User: How can an antibody grip a site that mixes exposed hydrophobic side chains, charged groups and glycine-rich loops? The target is an FeS cluster biogenesis domain-containing protein, or one domain of it.

Target sequence: MVSVTETAAAKIKTLLDEQGHPEYGLRMQVVGGGCSGLSYRLAFDKDVTDQDTVIEENGVKVFVDMKSALYLAGSQLDYVDGLMSAGFKINNPNAKSSCGCGESFSA

Starting antibody Fv: VH: EVQLVESGPGLVQPSQSLSITCTVSGFSLTNYHVHWVRQSPGKGLEWLGVIKYSGKKYYNAAFISRLSITKDNSKSQVFFKMNSLQPNDTAVYYCDRGVDEIQGERYWGQGTLVTVSA VL: DVLMTQSPLSLPVSLGDQASISCRSSQTLLDDNGLIFLEWYLQKPGQSPKLLIYKALILAYGVPDRFSGSGSGTDFTLKISRVEAEDLGVYYCFQTTHPPATFGGGTKLEIK

Predicted starting complex, target first:
């Protein structure tokens, strides 16, 4: 099961509203690539298939395809504010290692 | 549609101050940082400062003594002021919106050329 | 300040070649939250810079998948698998992890 923090959900809602797509949700994917072999992808989407798991957390719908669900189980999506930049961060308990960039992992 | 437009004086005399207004549309200044960057002949790109969505500011140390960035959220405007201009401050000045993490977009204004006469 | 060093300064290619551009930071770009804010830009003559890659690895909207970003810590690379005419211009890396934000000096991608 994927979770979304209140701060991440609030940011996602703001972005969806600004783009005129309040009915969309967040697609979370794991794809091949990156320094550790797997990478995260985030995108807004409305097209759900019967292969997707649909999760609703803090008022945001999250879509995860069957393949990505194996890698993302128990993960948390957070939004963190740095000094001059802010960004989404995925805390993934299934990651055995991640490269120094934080945007790729191995399982 | 997201847009940023810089409006500045074009020509500035040495030792005078520069004021540039960045007018934004298609997004709220309460949700995004706005950065200021210049590009001078032969030097490439230089970051000057940022005003965060919260109003907190960071300046490049080389400019901090003469640079002020402010904004008015209700007017969708960001204001750039730099004092004591010299000929080597001649550059194209840009404002840009920080990246949208999901859509992966970052928008820059078209830039405004500021020439400081010798 | 974090110094961003790009190499090469000029990269002559033939169309269809693979191209690789290096960016090295004087200190790690990994922040206390485990994020890296390293971006790649392409600037064509007379235009504003266009975002290609953000967070070191992620393709910006509308950027062809022949572009890729890699690296971690202090060493970062932008690759173009097959250079096209529209890819010509000056490439910059840019970090916003540490105030003040800093650009690399640029790499000009040009035809041999």
């Amino acid at each position: 099961m994927v979770s979304v923090t209140e701060t991440a959900a609030a940011k996602i809602k703001t972005l969806l509203d600004e783009q005129g797509h309040p009915e969309y949700g967040l697609r979370m994917q794991v794809v091949g690539g990156g320094c550790s072999g797997l990478s995260y992808r985030l995108a807004f989407d409305k097209d759900v298939t019967d292969q997707d798991t649909v999760i609703e957390e803090n008022g945001v719908k999250v879509f995860v395809d069957m393949k990505s669900a194996l890698y993302l189980a128990g993960s948390q999506l957070d939004y963190v504010d740095g000094l001059m930049s802010a960004g989404f961060k995925i805390n993934n308990p299934n990651a055995k290692s991640s490269c120094g960039c934080g945007e790729s992992f191995s399982a | 549609e997201v847009q940023l437009v810089e409006s500045g004086p074009g020509l500035v005399q040495p030792s005078q101050s520069l004021s540039i207004t960045c007018t934004v549309s298609g997004f709220s200044l309460t949700n995004y940082h706005v950065h200021w960057v210049r590009q001078s002949p032969g030097k490439g790109l230089e970051w000057l400062g940022v005003i965060k969505y919260s109003g907190k500011k960071y300046y490049n140390a080389a400019f901090i003594s003469r640079l002020s960035i402010t904004k008015d959220n209700s007017k969708s405007q960001v204001f750039f002021k730099m004092n004591s201009l010299q000929p080597n401050d001649t550059a194209v000045y840009y404002c840009d919106r920080g990246v949208d993490e999901i859509q992966g977009e970052r928008y820059w204004g078209q830039g405004t050329l500021v020439t400081v006469s010798a | 300040d974090v110094l961003m060093t790009q190499s090469p300064l000029s990269l002559p290619v033939s169309l269809g070649d693979q191209a690789s551009i290096s960016c090295r930071s004087s200190q790690t770009l990994l922040d206390d939250n485990g994020l890296i804010f390293l971006e790649w830009y392409l600037q064509k003559p007379g235009q504003s810079p266009k975002l290609l890659i953000y967070k070191a690895l992620i393709l910006a909207y509308g950027v062809p998948d022949r572009f890729s970003g890699s690296g971690s810590g202090t060493d970062f690379t932008l690759k173009i698998s097959r250079v096209e005419a529209e890819d010509l211009g000056v490439y910059y890396c840019f970090q916003t992890t540490h105030p003040p934000a800093t650009f690399g000096g640029g790499t000009k991608l040009e035809i041999k």

Reply: It needs to cover nonpolar surface without stranding polar groups away from water. All structures and binding outcomes here are computed predictions, not measured results. Numbering is sequential along each chain; binder residues are marked heavy or light, and the rest belong to the target.

User: With the starting design as the current lead, what does light L30I do in CDR-L1?

Reply: It scores level with the lead. Leucine only grazes target G100 and isoleucine has no steady contact, so there seems little at stake, although light L57 also slips off E103.

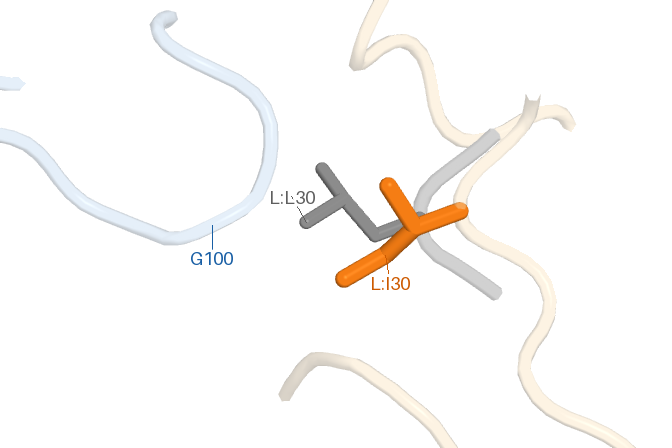
Light L30I near target G100, with the old side chain gray, the new one orange and target residues blue. Each close-up shows one of several predicted models, with close polar atoms joined by dashes; the description keeps to bonds found in a majority of the models.

User: And heavy I102V in CDR-H3?

Reply: Predicted binding is about the same. Isoleucine nestles among target L15, L26, L42, A43, F44 and F88. Valine, one carbon smaller, loses L15 and L42 but keeps the rest, which may be enough in this hydrophobic patch.

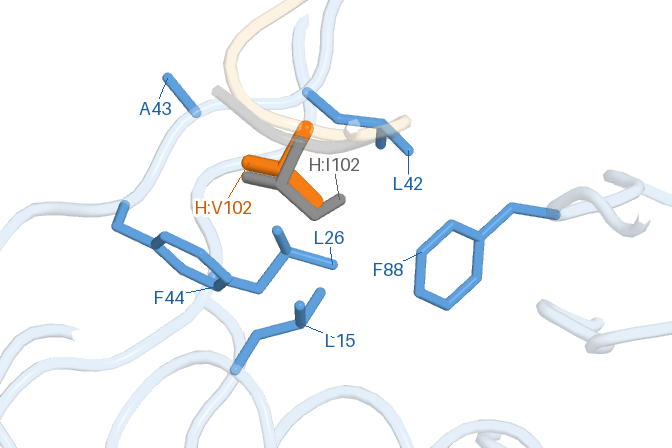
Heavy I102V with target L15, L26, L42, A43, F44 and F88.

User: What about light L57S in CDR-L2?

Reply: The calculation has no real preference. Leucine rests against target C101 and E103, which the short, polar serine hardly reaches. The lead keeps leucine.

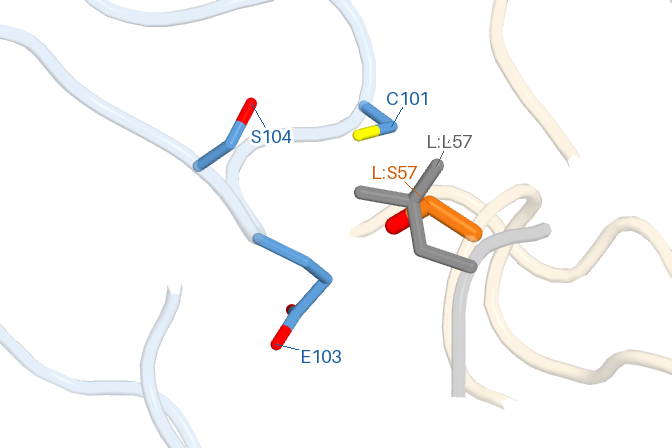
Light L57S with target C101, E103 and S104.

User: Next door, light I58L?

Reply: This variant scores alongside the lead. Both isomers lie against target E103, so the branching pattern appears unimportant.

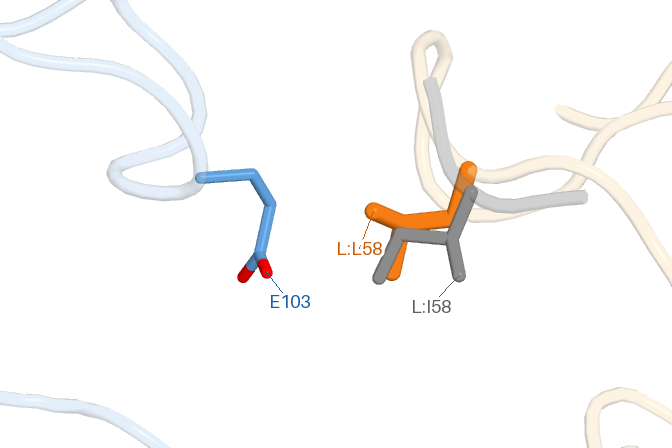
Light I58L beside target E103.

User: How does heavy N31E fare in CDR-H1?

Reply: It is computed to be neutral. Glutamate keeps the backbone hydrogen bond to target K11 and the contact with T14, but loses asparagine's hydrogen bond to E18. New contacts may compensate: heavy R97 forms a salt bridge with E18, and heavy Y53 meets D81.

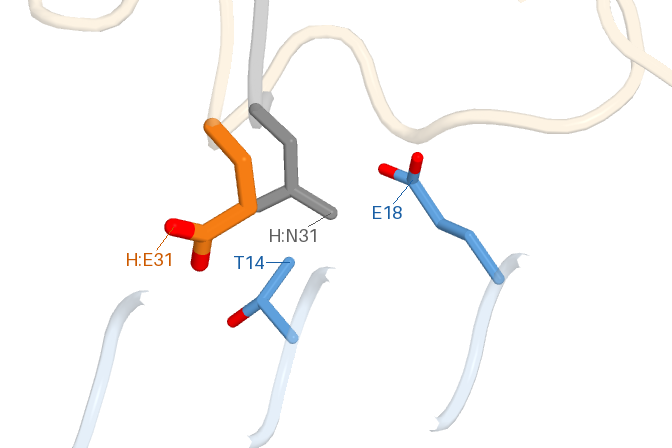
Heavy N31E with target T14 and E18.

User: And heavy Y58K in CDR-H2?

Reply: Expected binding hardly moves. The tyrosine ring covers target L83 and M84, whereas lysine only brushes them, and heavy K52 loses its salt bridge to D81. Neither contact seems essential.

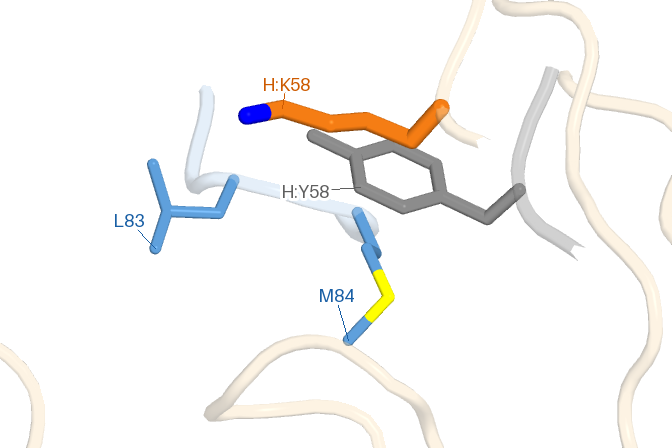
Heavy Y58K with target L83 and M84.

User: What does light P99L do in CDR-L3?

Reply: It is neither favored nor disfavored. Proline touches target L83 and M84, while leucine holds only M84. Farther off, contacts around E18 reshuffle and heavy Q103 leaves Q19.

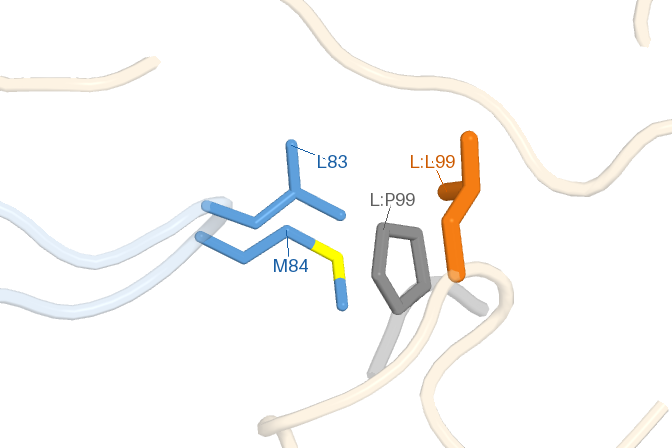
Light P99L with target L83 and M84.

User: What if the swap is heavy Y58E?

Reply: The score stays near the lead's. Glutamate keeps target M84 but not L83, light T96 gains contact with M84, and heavy K52 loses its bonds to D81 and G82. With either charge tolerated, the ring looks dispensable.

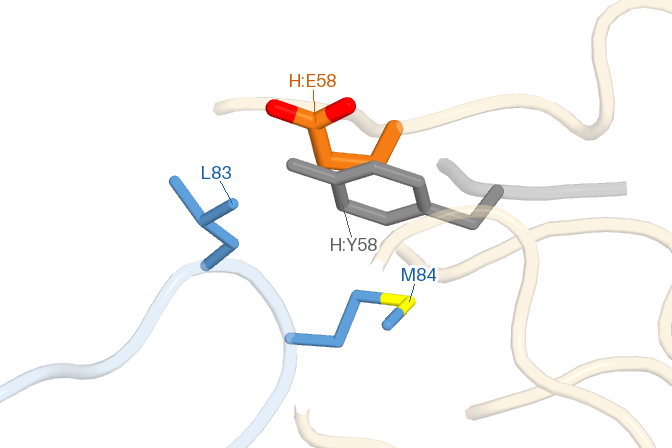
Heavy Y58E with target L83 and M84.

User: And heavy Y53F, in the same loop?

Reply: It is a comparable predicted binder. Tyrosine only skims target D81, and phenylalanine makes no lasting contact, so the hydroxyl probably contributes little.

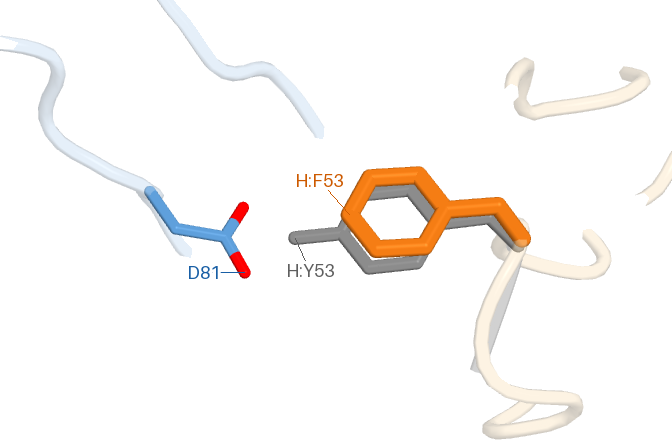
Heavy Y53F near target D81.

User: How about heavy Y32F in CDR-H1?

Reply: The computed effect is negligible. Removing the hydroxyl ends a hydrogen bond to target E18, but the ring stays against E18 and now meets L15. Heavy S28 and N31 also gain contacts with E18, perhaps offsetting the loss.

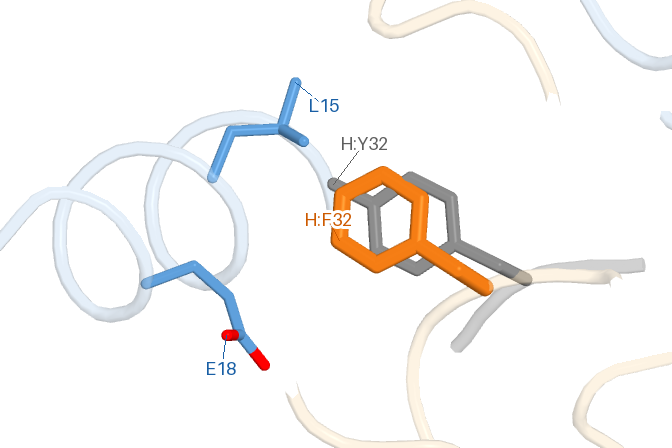
Heavy Y32F with target L15 and E18.

User: What happens with light F37L in CDR-L1?

Reply: It is a poorer predicted binder. Phenylalanine lies against target S85 and A86, while leucine scarcely reaches S85. Other contacts go too, including light L35 with G87 and heavy Y58 with M84. A broad, flat ring may be what seats this stretch of small residues, and the lead keeps it.

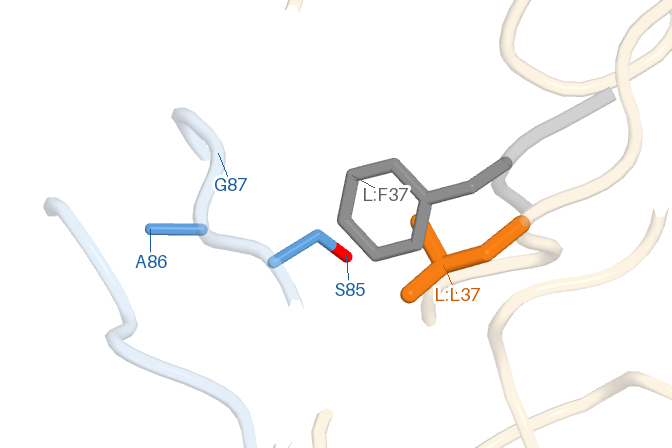
Light F37L with target S85, A86 and G87.

User: And light L35M nearby?

Reply: This one is expected to bind about as well as the lead. Methionine covers the same target V80, G87 and K89 as leucine, suggesting that either nonpolar chain fits.

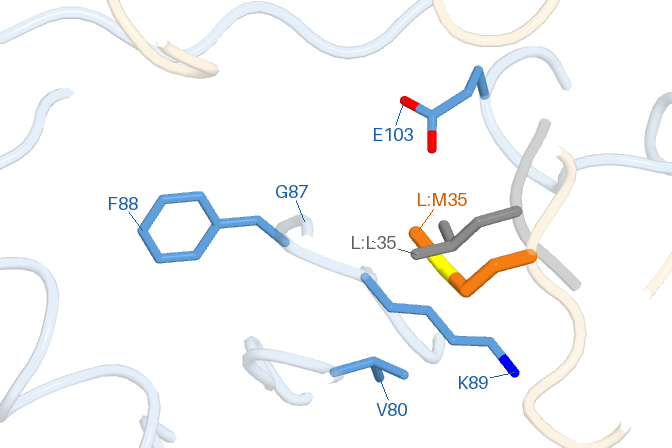
Light L35M with target V80, G87, F88, K89 and E103.

User: What about heavy Q103V in CDR-H3?

Reply: The calculation favors it, and it becomes the current lead. Both side chains rest on target Q19. Valine may suit a spot bordering the hydrophobic patch, but the contacts do not explain the gain: heavy D100 now sits near the like-charged E18, while heavy N31, K52 and Y58 lose contacts with K11, D81 and L83, respectively.

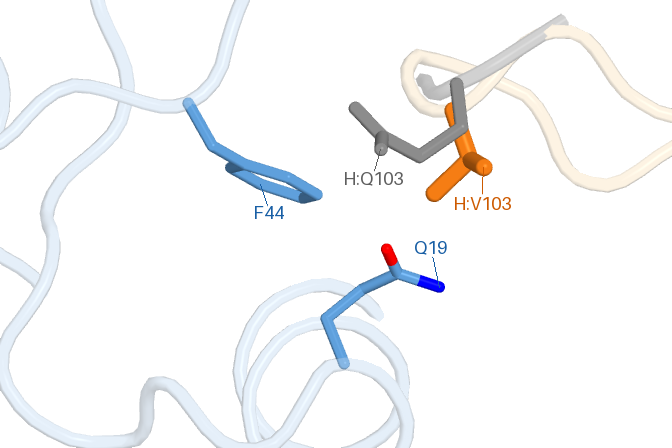
Heavy Q103V with target Q19 and F44.

User: How does light L57S do on this lead?

Reply: Here it scores below the lead, so leucine stays. Serine again largely gives up target C101 and E103. The same loss was neutral before, so its cost appears to depend on the background, for reasons the contacts do not reveal.

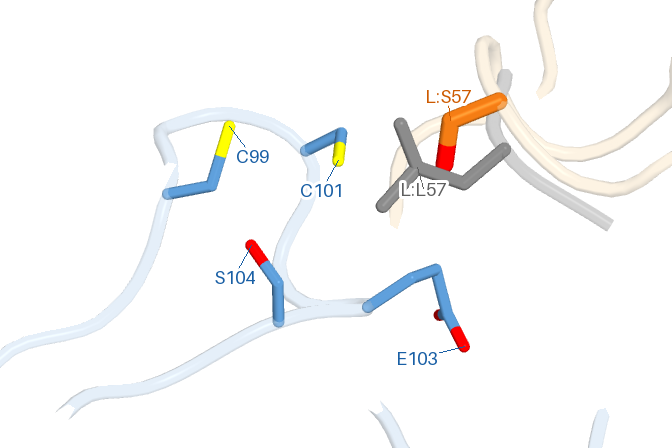
Light L57S with target C99, C101, E103 and S104.

User: And heavy G98D in CDR-H3?

Reply: That swap is computed to be unfavorable and is dropped. Glycine has no steady target contact, and aspartate only grazes M84 and S85. Several starting contacts return, but light N33 loses the hydrogen bond it makes to the D81 backbone in the lead. Possibly the charge lacks a partner, or the loop needs glycine's flexibility.

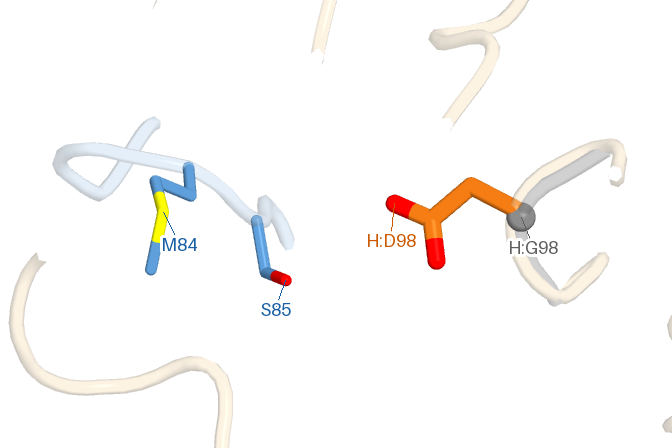
Heavy G98D with target M84 and S85.

User: What does light A101G do in CDR-L3?

Reply: The variant is expected to be a much weaker binder, so alanine stays. Its methyl group presses on target M84, which glycine almost misses, and contacts gained on the heavy chain do not rescue it. Removing the methyl may leave a gap beside the methionine or loosen the loop.

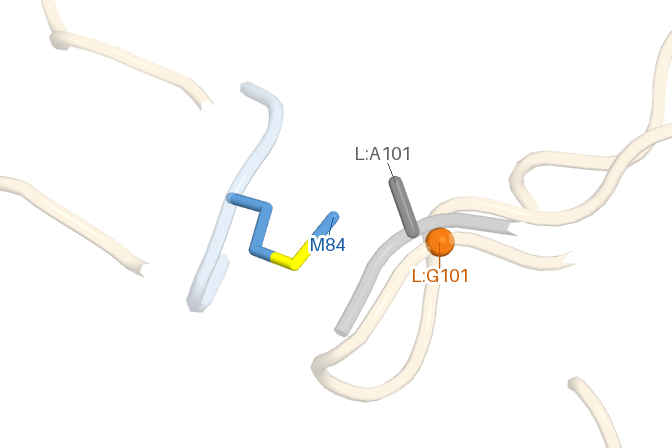
Light A101G beside target M84.

User: And light N33L in CDR-L1?

Reply: It is disfavored by the calculation, and the lead is unchanged. Leucine keeps the contact with target V80 and the backbone hydrogen bond to K89, but cannot replace the amide's bond to the D81 backbone. Heavy H33 also loses its hydrogen bond to the M84 backbone. Similar size apparently does not make up for lost polarity.

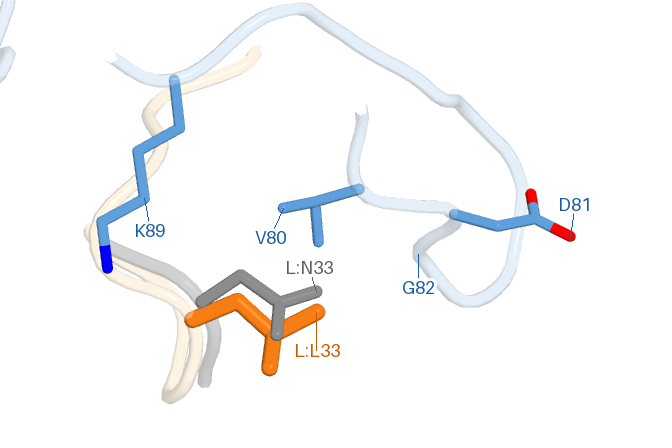
Light N33L with target V80, D81, G82 and K89.

User: What about heavy K56E in CDR-H2?

Reply: It is a better predicted binder and becomes the current lead. Neither side chain steadily touches the target. Heavy R97 gains a salt bridge to E18, but that also appeared with the neutral heavy N31E, so the contacts leave the gain unexplained. The charge reversal may act indirectly.

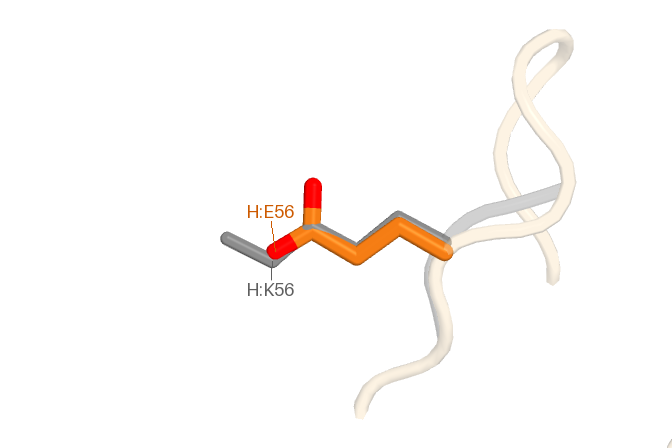
Heavy K56E, with no target residue close enough to draw.

User: Which design comes out best overall?

Reply: The one carrying heavy Q103V and heavy K56E. It scores far above the start, though its predicted interface is only moderately confident.

Final sequence: VH: EVQLVESGPGLVQPSQSLSITCTVSGFSLTNYHVHWVRQSPGKGLEWLGVIKYSGEKYYNAAFISRLSITKDNSKSQVFFKMNSLQPNDTAVYYCDRGVDEIVGERYWGQGTLVTVSA VL: DVLMTQSPLSLPVSLGDQASISCRSSQTLLDDNGLIFLEWYLQKPGQSPKLLIYKALILAYGVPDRFSGSGSGTDFTLKISRVEAEDLGVYYCFQTTHPPATFGGGTKLEIK

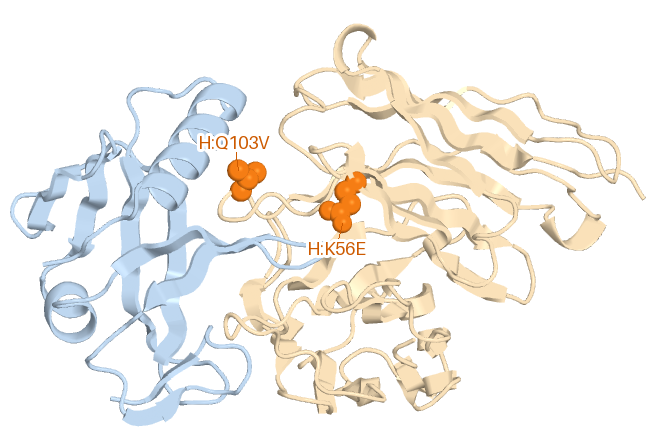
The final complex, with the target pale blue, the binder pale orange and the changed side chains as orange spheres.

User: So what does this target want from a binder?

Reply: The predictions favor nonpolar cover in two areas. Heavy I102, where valine also serves, meets the patch around target L26, F44 and F88, with heavy V103 beside it on Q19 and F44. Target M84 is surrounded by heavy H33, W47, V50 and Y58 and light P99. Nearby, alanine is strongly preferred to glycine at light 101, although its M84 contact is not evident in the final model.

Along target V80 to K89, the calculation favors an aromatic ring at light 37 and a hydrogen-bonding amide at light 33, and accepts leucine or methionine at light 35. Once heavy V103 is present, it prefers leucine at light 57, against C101 and E103. Heavy R97 and light K55 pair with target E18 and E103, though neither was varied, and glutamate is favored over lysine at heavy 56, away from the contact surface.

The swaps to avoid, by these predictions, are those that shrink light F37, L57 or A101, make light N33 nonpolar, or put aspartate in place of heavy G98.